Swaps in an antibody Fv against an actinomycete anti-sigma factor

A phenylalanine on one of the target's helices stood out in a site otherwise made largely of charged and aliphatic side chains. The target was an anti-sigma factor from Actinomycetes, possibly a single domain of it, and the binder was an antibody Fv. All structures and outcomes here were computed, not measured.

Target sequence: MSVRLPAVSAYLSVLRTATAGLAARLDFTLDQIEDLRIAVDEACAMLLRHAVPGTDLLAEFELTGQEMTVRVEVNTLGVSSPNREDFAWMVLTALADDVDATSEHADHMAIVLRKRRSTARPA

Starting Fv: VH: QVQLQQSGPRLVRPSQTLSLTCAISGDSVSTLMGDWSWIRQSPSRGLEWLGRTYYDSGWYNEYAVSVKSRITVNPDTSRNQFTLQLNSVTPEDTALYYCARSLGALEPNSIFYWGQGTLVTVSS VL: QSALTQPASVSGSPGQSITISCTGTSSDVGGRLLVTWYQQHPDKAPKVLLYYNKLRPSGVSSRFSGSKSGNTASLTISGLQAEDQADYHCSSLTSSGSNVFGGGTKLTVL

The predicted pose of the binder on its target:
């Protein structure tokens, strides 16, 4: 599933809703859904700081077995990778199972998050 | 590491303007990765967030409703600092004033770097 | 009163575990409670212990942990030590975009 939105923070609530709804289809726990939602918000915030005004943010969601992949990307001006020492990057690595940054060219930046369904933990 | 150093007067008379300065080292005040706040602390009210400034394709400010009519927070990129101005002070504005950097982009309630604090007394 | 409620004081003996609560008192805060916890020693600035309810900054002891259930966030300090005697504050964001702090909790180590 793909969602294209203006690259401004006002539209991120659409991604929050989509992330939560799709994670629920994979029977993620409430804690996992909250963690993934925070990670998506932080990834989008990292990207929006570099986004060219008037362009779009593209989000792609992939559900495979017990794993959810969220890819978010923006057009930039000469910024193609995030600073991996930033606060936001540390949040991503703490809350997602896998985090990667990619670019298709020098004026593009994407962040890929993966979260796998955990086994239920009775008290 | 980001470090914050506060300066300004410790005594202000009623009806005057309280002015404080926060010098930043270790990052730029125009960074895209955070915002810059003023917070005060008093025995009667505890911790109170007053307002912030941040850069996002231009400078923005957000102020607490309780002080919105009297407060200004300004960045100064040439000196790498930001300032607090609080007009028309009363003795109820007596407090320990902190500047702080927040890094929480989603929920700007994550405050990681505080200044040393400046006790400001408003008294005749 | 603040939108976040904390107990005024808690106490414990060295080696014990204690828990400090932070409860949202409005539907806006209670619906999406994301809390930052601060430790403040006398005459010192607050320091972040936990953010996003449970994440620890570099350099914060693993004796500090956090959780959330409904509209109540909890800070747990295990293996209580004398230097843990301090004030503890929680904070979150209102629906209007303002930061709010709880009233603070004084921890006494007996």

Binder residues are marked heavy or light and numbered sequentially along each chain, not by an antibody scheme. In the starting model, heavy L103, heavy F112, light Y51 and light Y52 gathered around target F87. Light R32, K54 and K68 formed salt bridges with target D41, D35 and E34, respectively, while heavy L32 and M33 lay against target R49.

Design 1 was heavy M33F, in CDR-H1, and its predicted binding to the target was higher than that of the starting Fv. The methionine had touched target R49 and D86, whereas the phenylalanine settled against target S9, A45 and L48. Heavy A105 also came into contact with target E42. The rigid ring probably suited the nonpolar surface of target A45 and L48 better than a flexible chain did. The swap was kept.

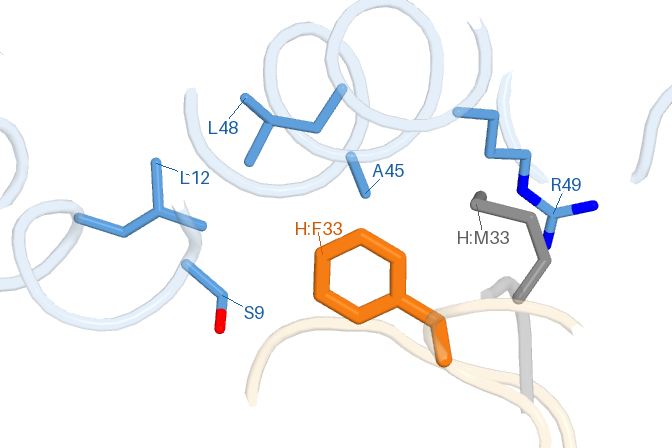
Heavy M33F near target S9, L12, A45, L48 and R49, with the old side chain in gray, the new one in orange and target residues in blue. The close-ups each come from a single predicted structure, whose polar contacts are dashed; the text goes by what most predictions agree on, which may be fewer bonds.

Design 2 was heavy R101W, in CDR-H3, and its predicted affinity came out far behind the best design so far. The arginine had made no consistent contact with the target, and the tryptophan variant could not be placed reliably, so contacts did not explain the loss. The arginine may have supported the shape of the loop, and it was retained.

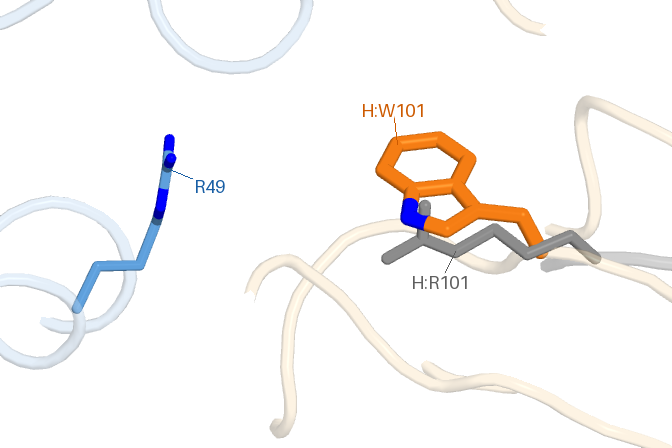
Heavy R101W, shown with target R49.

Design 3 combined heavy S57Y/P108H, and computed scoring placed it above the best design so far. Neither original residue had engaged the target steadily. Heavy Y57, in CDR-H2, now reached target V8, while heavy H108, in CDR-H3, lay against target I38 and D41 and hydrogen-bonded to the aspartate. Heavy L106 lost its contact with target D41. Covering the valine and giving the carboxylate a partner could each have helped, but their shares could not be separated. Both swaps were carried forward alongside heavy M33F.

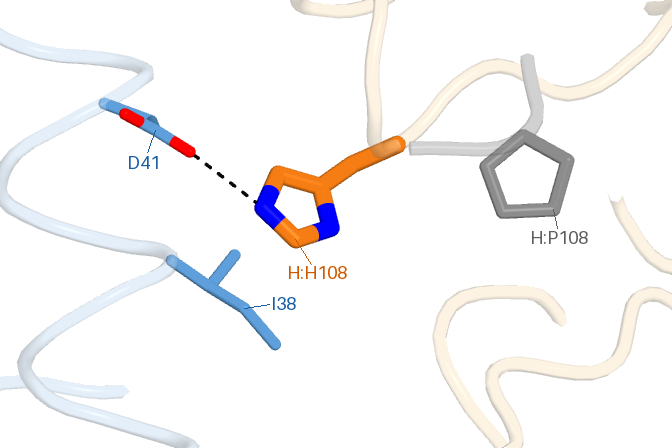
Heavy P108H beside target I38 and D41.

Design 4 paired heavy A105H/light Y51I, and predicted affinity went down sharply. Heavy A105 had touched target D41 and made a backbone hydrogen bond to target E42. The histidine touched target D41 and A45 but lacked that bond. At light 51, a framework position, isoleucine still met target F87 as the tyrosine had. Among other shifts, heavy L103 came off target F87 and heavy H108 off target I38. Crowding in CDR-H3, the loss of an aromatic neighbour for target F87, or both may have been responsible. Neither swap was kept.

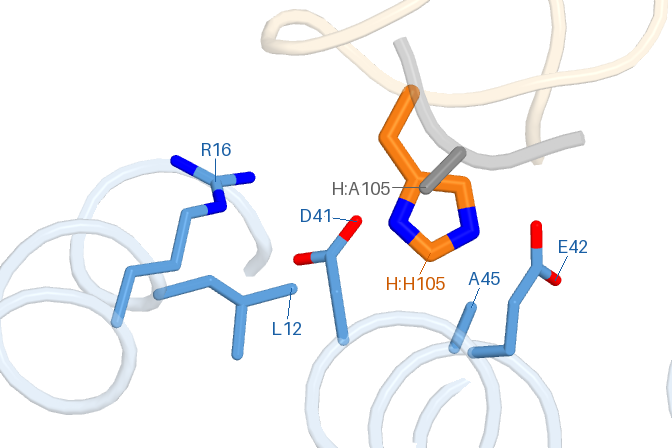
Heavy A105H among target L12, R16, D41, E42 and A45.

When the binder took on heavy E107Q in design 5, its engagement with the target was predicted to be impaired. This CDR-H3 glutamate had formed a salt bridge with target R16, although it also sat near the like charge of target D41. Glutamine stayed against the arginine without the salt bridge, and light Y52 lost touch with target F87. Since the two side chains are nearly the same shape, the charge appeared to be worth more than any repulsion it caused. The glutamate stayed.

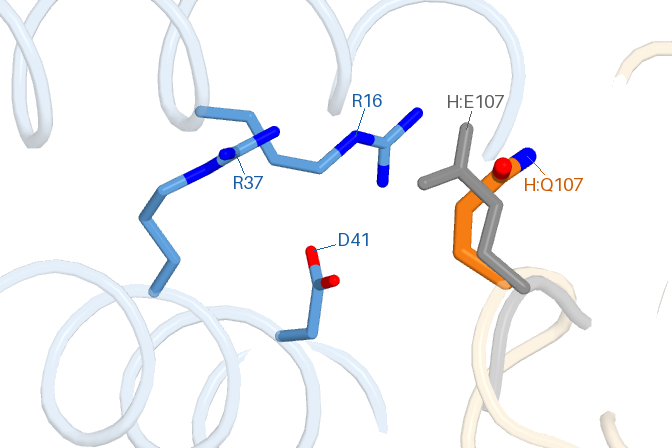
Heavy E107Q with target R16, R37 and D41.

For light Y52I, design 6, predicted binding held about steady. The CDR-L2 tyrosine had contacted target I38, F87 and V91 and hydrogen-bonded to target E42. Isoleucine kept only the aliphatic partners, target I38 and V91. Elsewhere, heavy H108 left target I38 and gained a hydrogen bond to target E42, heavy E107 gained a salt bridge with target R37, and heavy F33 reached target R49. These gains may have offset the losses. With no clear advantage, the swap was set aside.

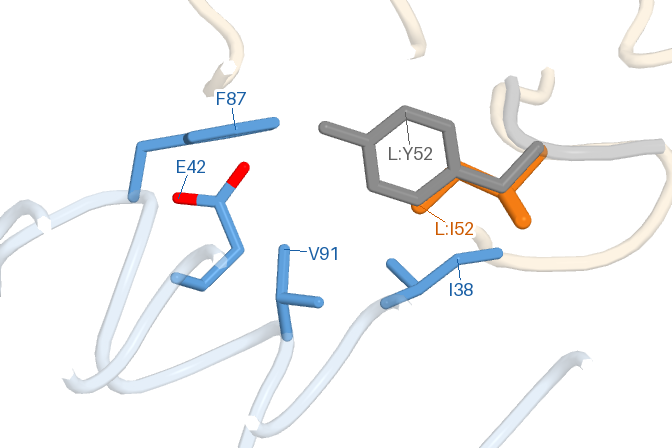
Light Y52I with target I38, E42, F87 and V91.

Design 7 was heavy E107M, whose modelled affinity came out behind the best design so far. The salt bridge to target R16 disappeared, and methionine found no lasting contact in its place. As with glutamine, a neutral side chain of similar length seemed unable to stand in for the carboxylate. The swap was dropped.

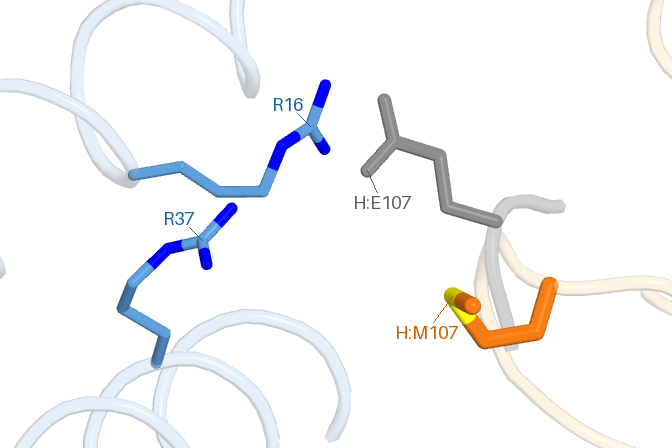
Heavy E107M near target R16 and R37.

Design 8 carried heavy E107Y/light L33R, and computed scoring put it far below the best design so far. Tyrosine replaced the salt bridge to target R16 with a hydrogen bond. Light 33, in CDR-L1, had no regular target contact as either leucine or arginine. Heavy H108 also lost target I38, and light K68 lost its salt bridge with target E34. The result fitted a need for negative charge at heavy 107, though the added arginine could have contributed indirectly. Both swaps were discarded.

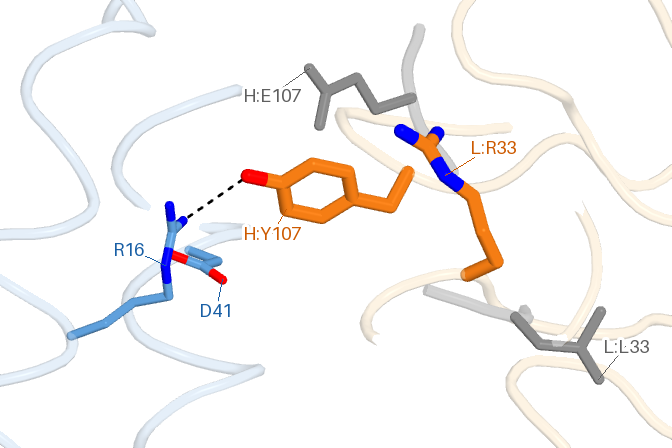
Heavy E107Y/light L33R, shown with target R16 and D41.

In design 9, heavy A105T, predicted affinity went up. Alanine had rested on target D41 and bonded to target E42 through its backbone. Threonine pressed against both acids and hydrogen-bonded to target D41, although the backbone bond was no longer seen. Light R32 also gained contact with target E34. A compact side chain bearing a hydroxyl probably suited this acidic stretch of helix, offering a donor with little added bulk. The swap joined heavy M33F/S57Y/P108H in the best design so far.

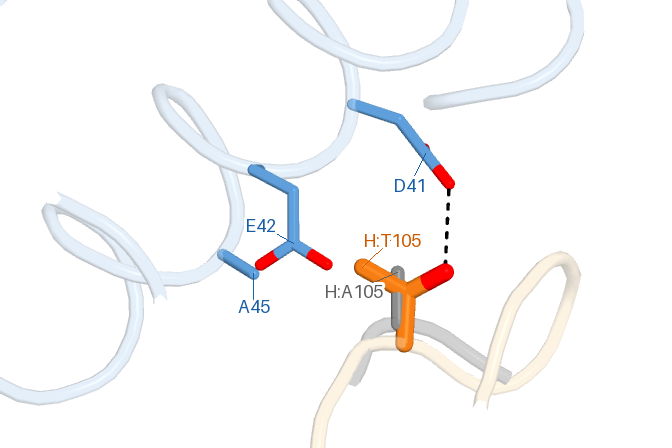
Heavy A105T beside target D41, E42 and A45.

With heavy N109S, design 10, the binder's engagement was expected to be roughly preserved. Neither asparagine nor serine at this CDR-H3 position held on to the target. Its neighbours adjusted, with heavy T105 gaining a backbone hydrogen bond to target E42 and heavy H108 a hydrogen bond to target D41, while light R32 slipped off target E34. The rearrangement brought no evident net benefit, and the asparagine was kept.

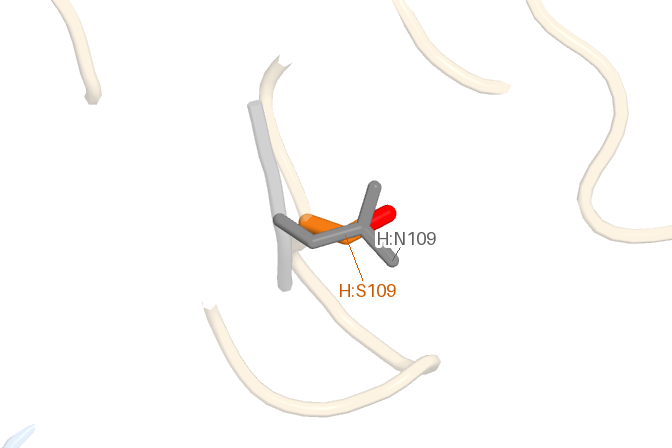
Heavy N109S, with no target residue near enough to be drawn.

For light L34F/Y51W, design 11, predicted binding was lower. Phenylalanine at light 34, in CDR-L1, touched target I38 just as leucine had. Tryptophan at light 51 extended beyond target F87 to I38, E42 and V91, and light L55 and P57 gained contacts nearby. However, heavy L103 lost target F87 and heavy T105 lost target E42. The larger rings may have gained surface at the expense of CDR-H3, though neither could be blamed individually. The pair was not carried forward.

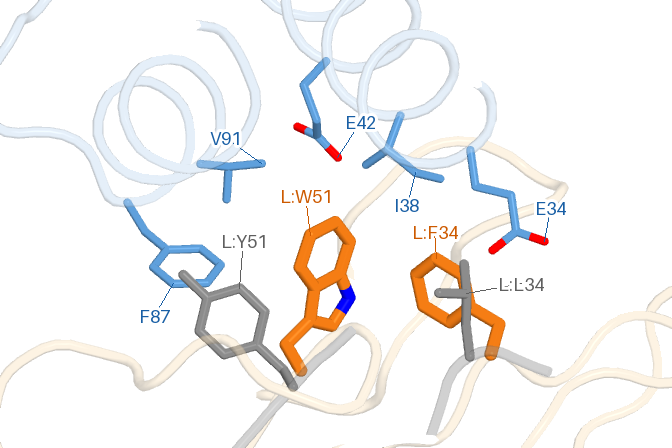
Light L34F/Y51W with target E34, I38, E42, F87 and V91.

Design 12 was heavy Y57S/E107A, and its computed affinity fell far behind the best design so far. Returning heavy 57 to serine gave up target V8, and alanine at heavy 107 gave up the salt bridge to target R16. The losses spread to the hydrogen bond from heavy T105 to target D41, and to the packing of heavy L32 against target R49 and heavy H108 against target I38. Shortening both side chains probably loosened the heavy chain's fit, but the cost of each was not isolated. Both swaps were rejected.

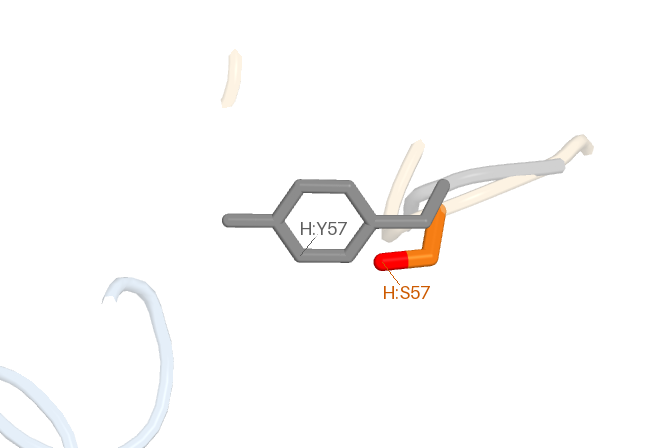
Heavy Y57S, with no target residue within drawing distance.

Design 13 was heavy D56H, in CDR-H2, and computed scoring placed it below the best design so far. Aspartate had hydrogen-bonded to target S9. Histidine did the same and also packed against that serine, so the contacts offered no clear reason for the decline. The aspartate remained.

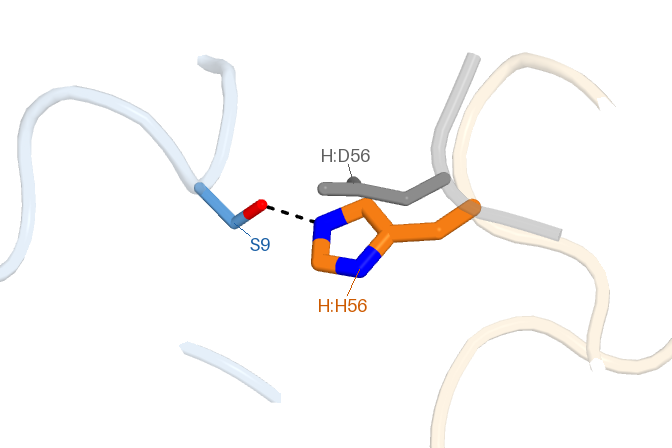
Heavy D56H next to target S9.

Predicted affinity for design 14, heavy F33G, went down steeply. In the best design so far, the phenylalanine had spanned target S9, A45, L48 and R49, whereas glycine only grazed target R49. Heavy T105 also lost its hydrogen bond to target D41. Removing the side chain presumably left the nonpolar patch uncovered and may have made CDR-H1 more flexible. The phenylalanine was retained.

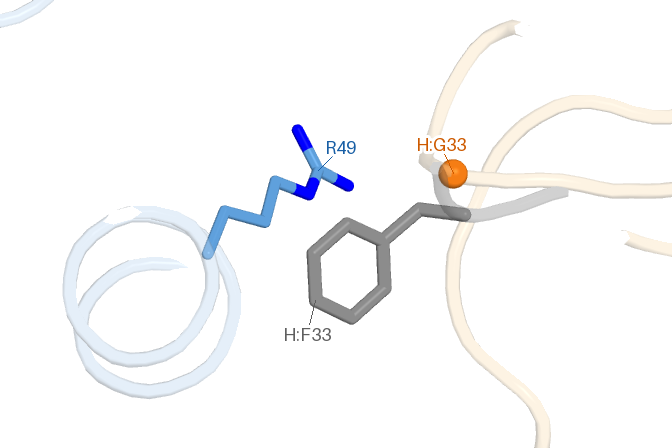
Heavy F33G, shown with target R49.

When the binder took on heavy T31V in design 15, its engagement was predicted to be about the same. The swap exchanged a hydroxyl for a methyl group in CDR-H1, and neither residue made a persistent target contact. A change of so little bulk outside the contact surface plausibly had little to disturb. It was not adopted.

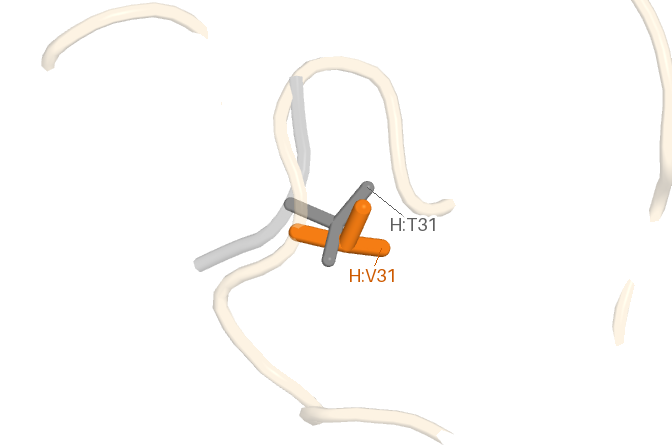
Heavy T31V, with no target residue close enough to appear.

For heavy F33Y/Y57L, design 16, predicted binding was roughly steady. Tyrosine at heavy 33 kept target A45 but traded target S9, L48 and R49 for E42, F87 and A88, hydrogen-bonding to the glutamate. Leucine at heavy 57 covered target V8 as tyrosine had. Hydrogen bonds from the heavy L32 backbone to target R49 and from heavy T105 to target D41 were lost. Gains and losses may have balanced, and the pair was not kept.

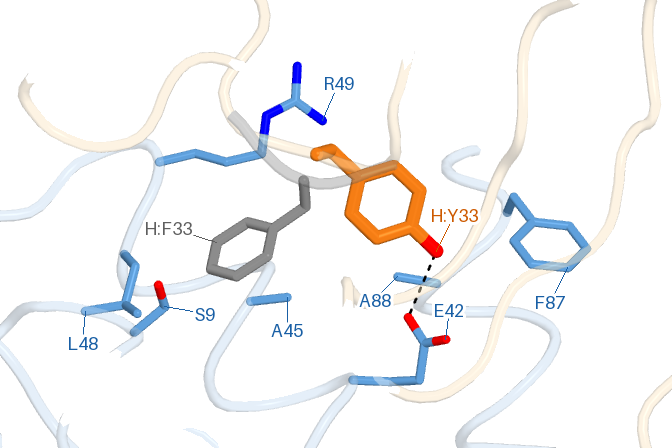
Heavy F33Y among target S9, E42, A45, L48, R49, F87 and A88.

The best design overall was design 9, carrying heavy M33F/S57Y/A105T/P108H with an unchanged light chain. Its predicted binding was far better than that of the starting Fv, and its interface was modelled with confidence.

Final Fv: VH: QVQLQQSGPRLVRPSQTLSLTCAISGDSVSTLFGDWSWIRQSPSRGLEWLGRTYYDYGWYNEYAVSVKSRITVNPDTSRNQFTLQLNSVTPEDTALYYCARSLGTLEHNSIFYWGQGTLVTVSS VL: QSALTQPASVSGSPGQSITISCTGTSSDVGGRLLVTWYQQHPDKAPKVLLYYNKLRPSGVSSRFSGSKSGNTASLTISGLQAEDQADYHCSSLTSSGSNVFGGGTKLTVL

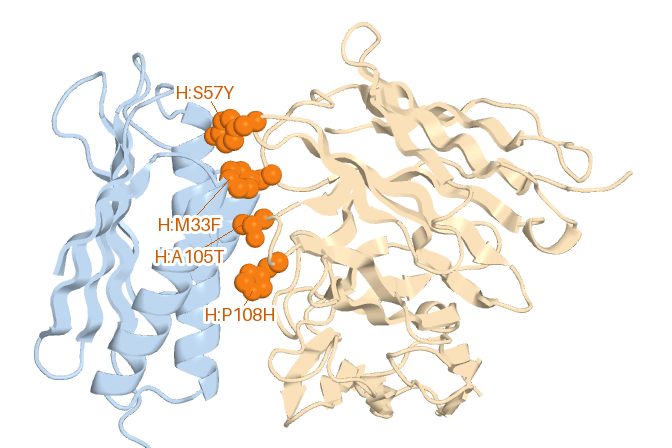
The whole final complex, with the target in pale blue, the binder in pale orange and the side chains that differ from the start as orange spheres.

Taken together, the predictions favored an aromatic ring at heavy 33, with phenylalanine covering target A45 and L48, a small hydrogen-bonding side chain at heavy 105 beside target D41 and E42, and a negative charge at heavy 107 facing target R16. As a pair, they favored tyrosine at heavy 57 over target V8 and histidine at heavy 108 near target I38 and D41, although leucine at heavy 57 was tolerated alongside tyrosine at heavy 33. Aspartate was preferred to histidine at heavy 56, opposite target S9. Target F87 stayed surrounded by heavy L103 and F112 and light Y51 and Y52, the last of which could be isoleucine at no clear cost. The predictions disfavored removing the charge at heavy 107, stripping the side chain from heavy 33 and placing tryptophan at heavy 101, as well as the paired swaps involving light 51 in which heavy L103 came away from target F87.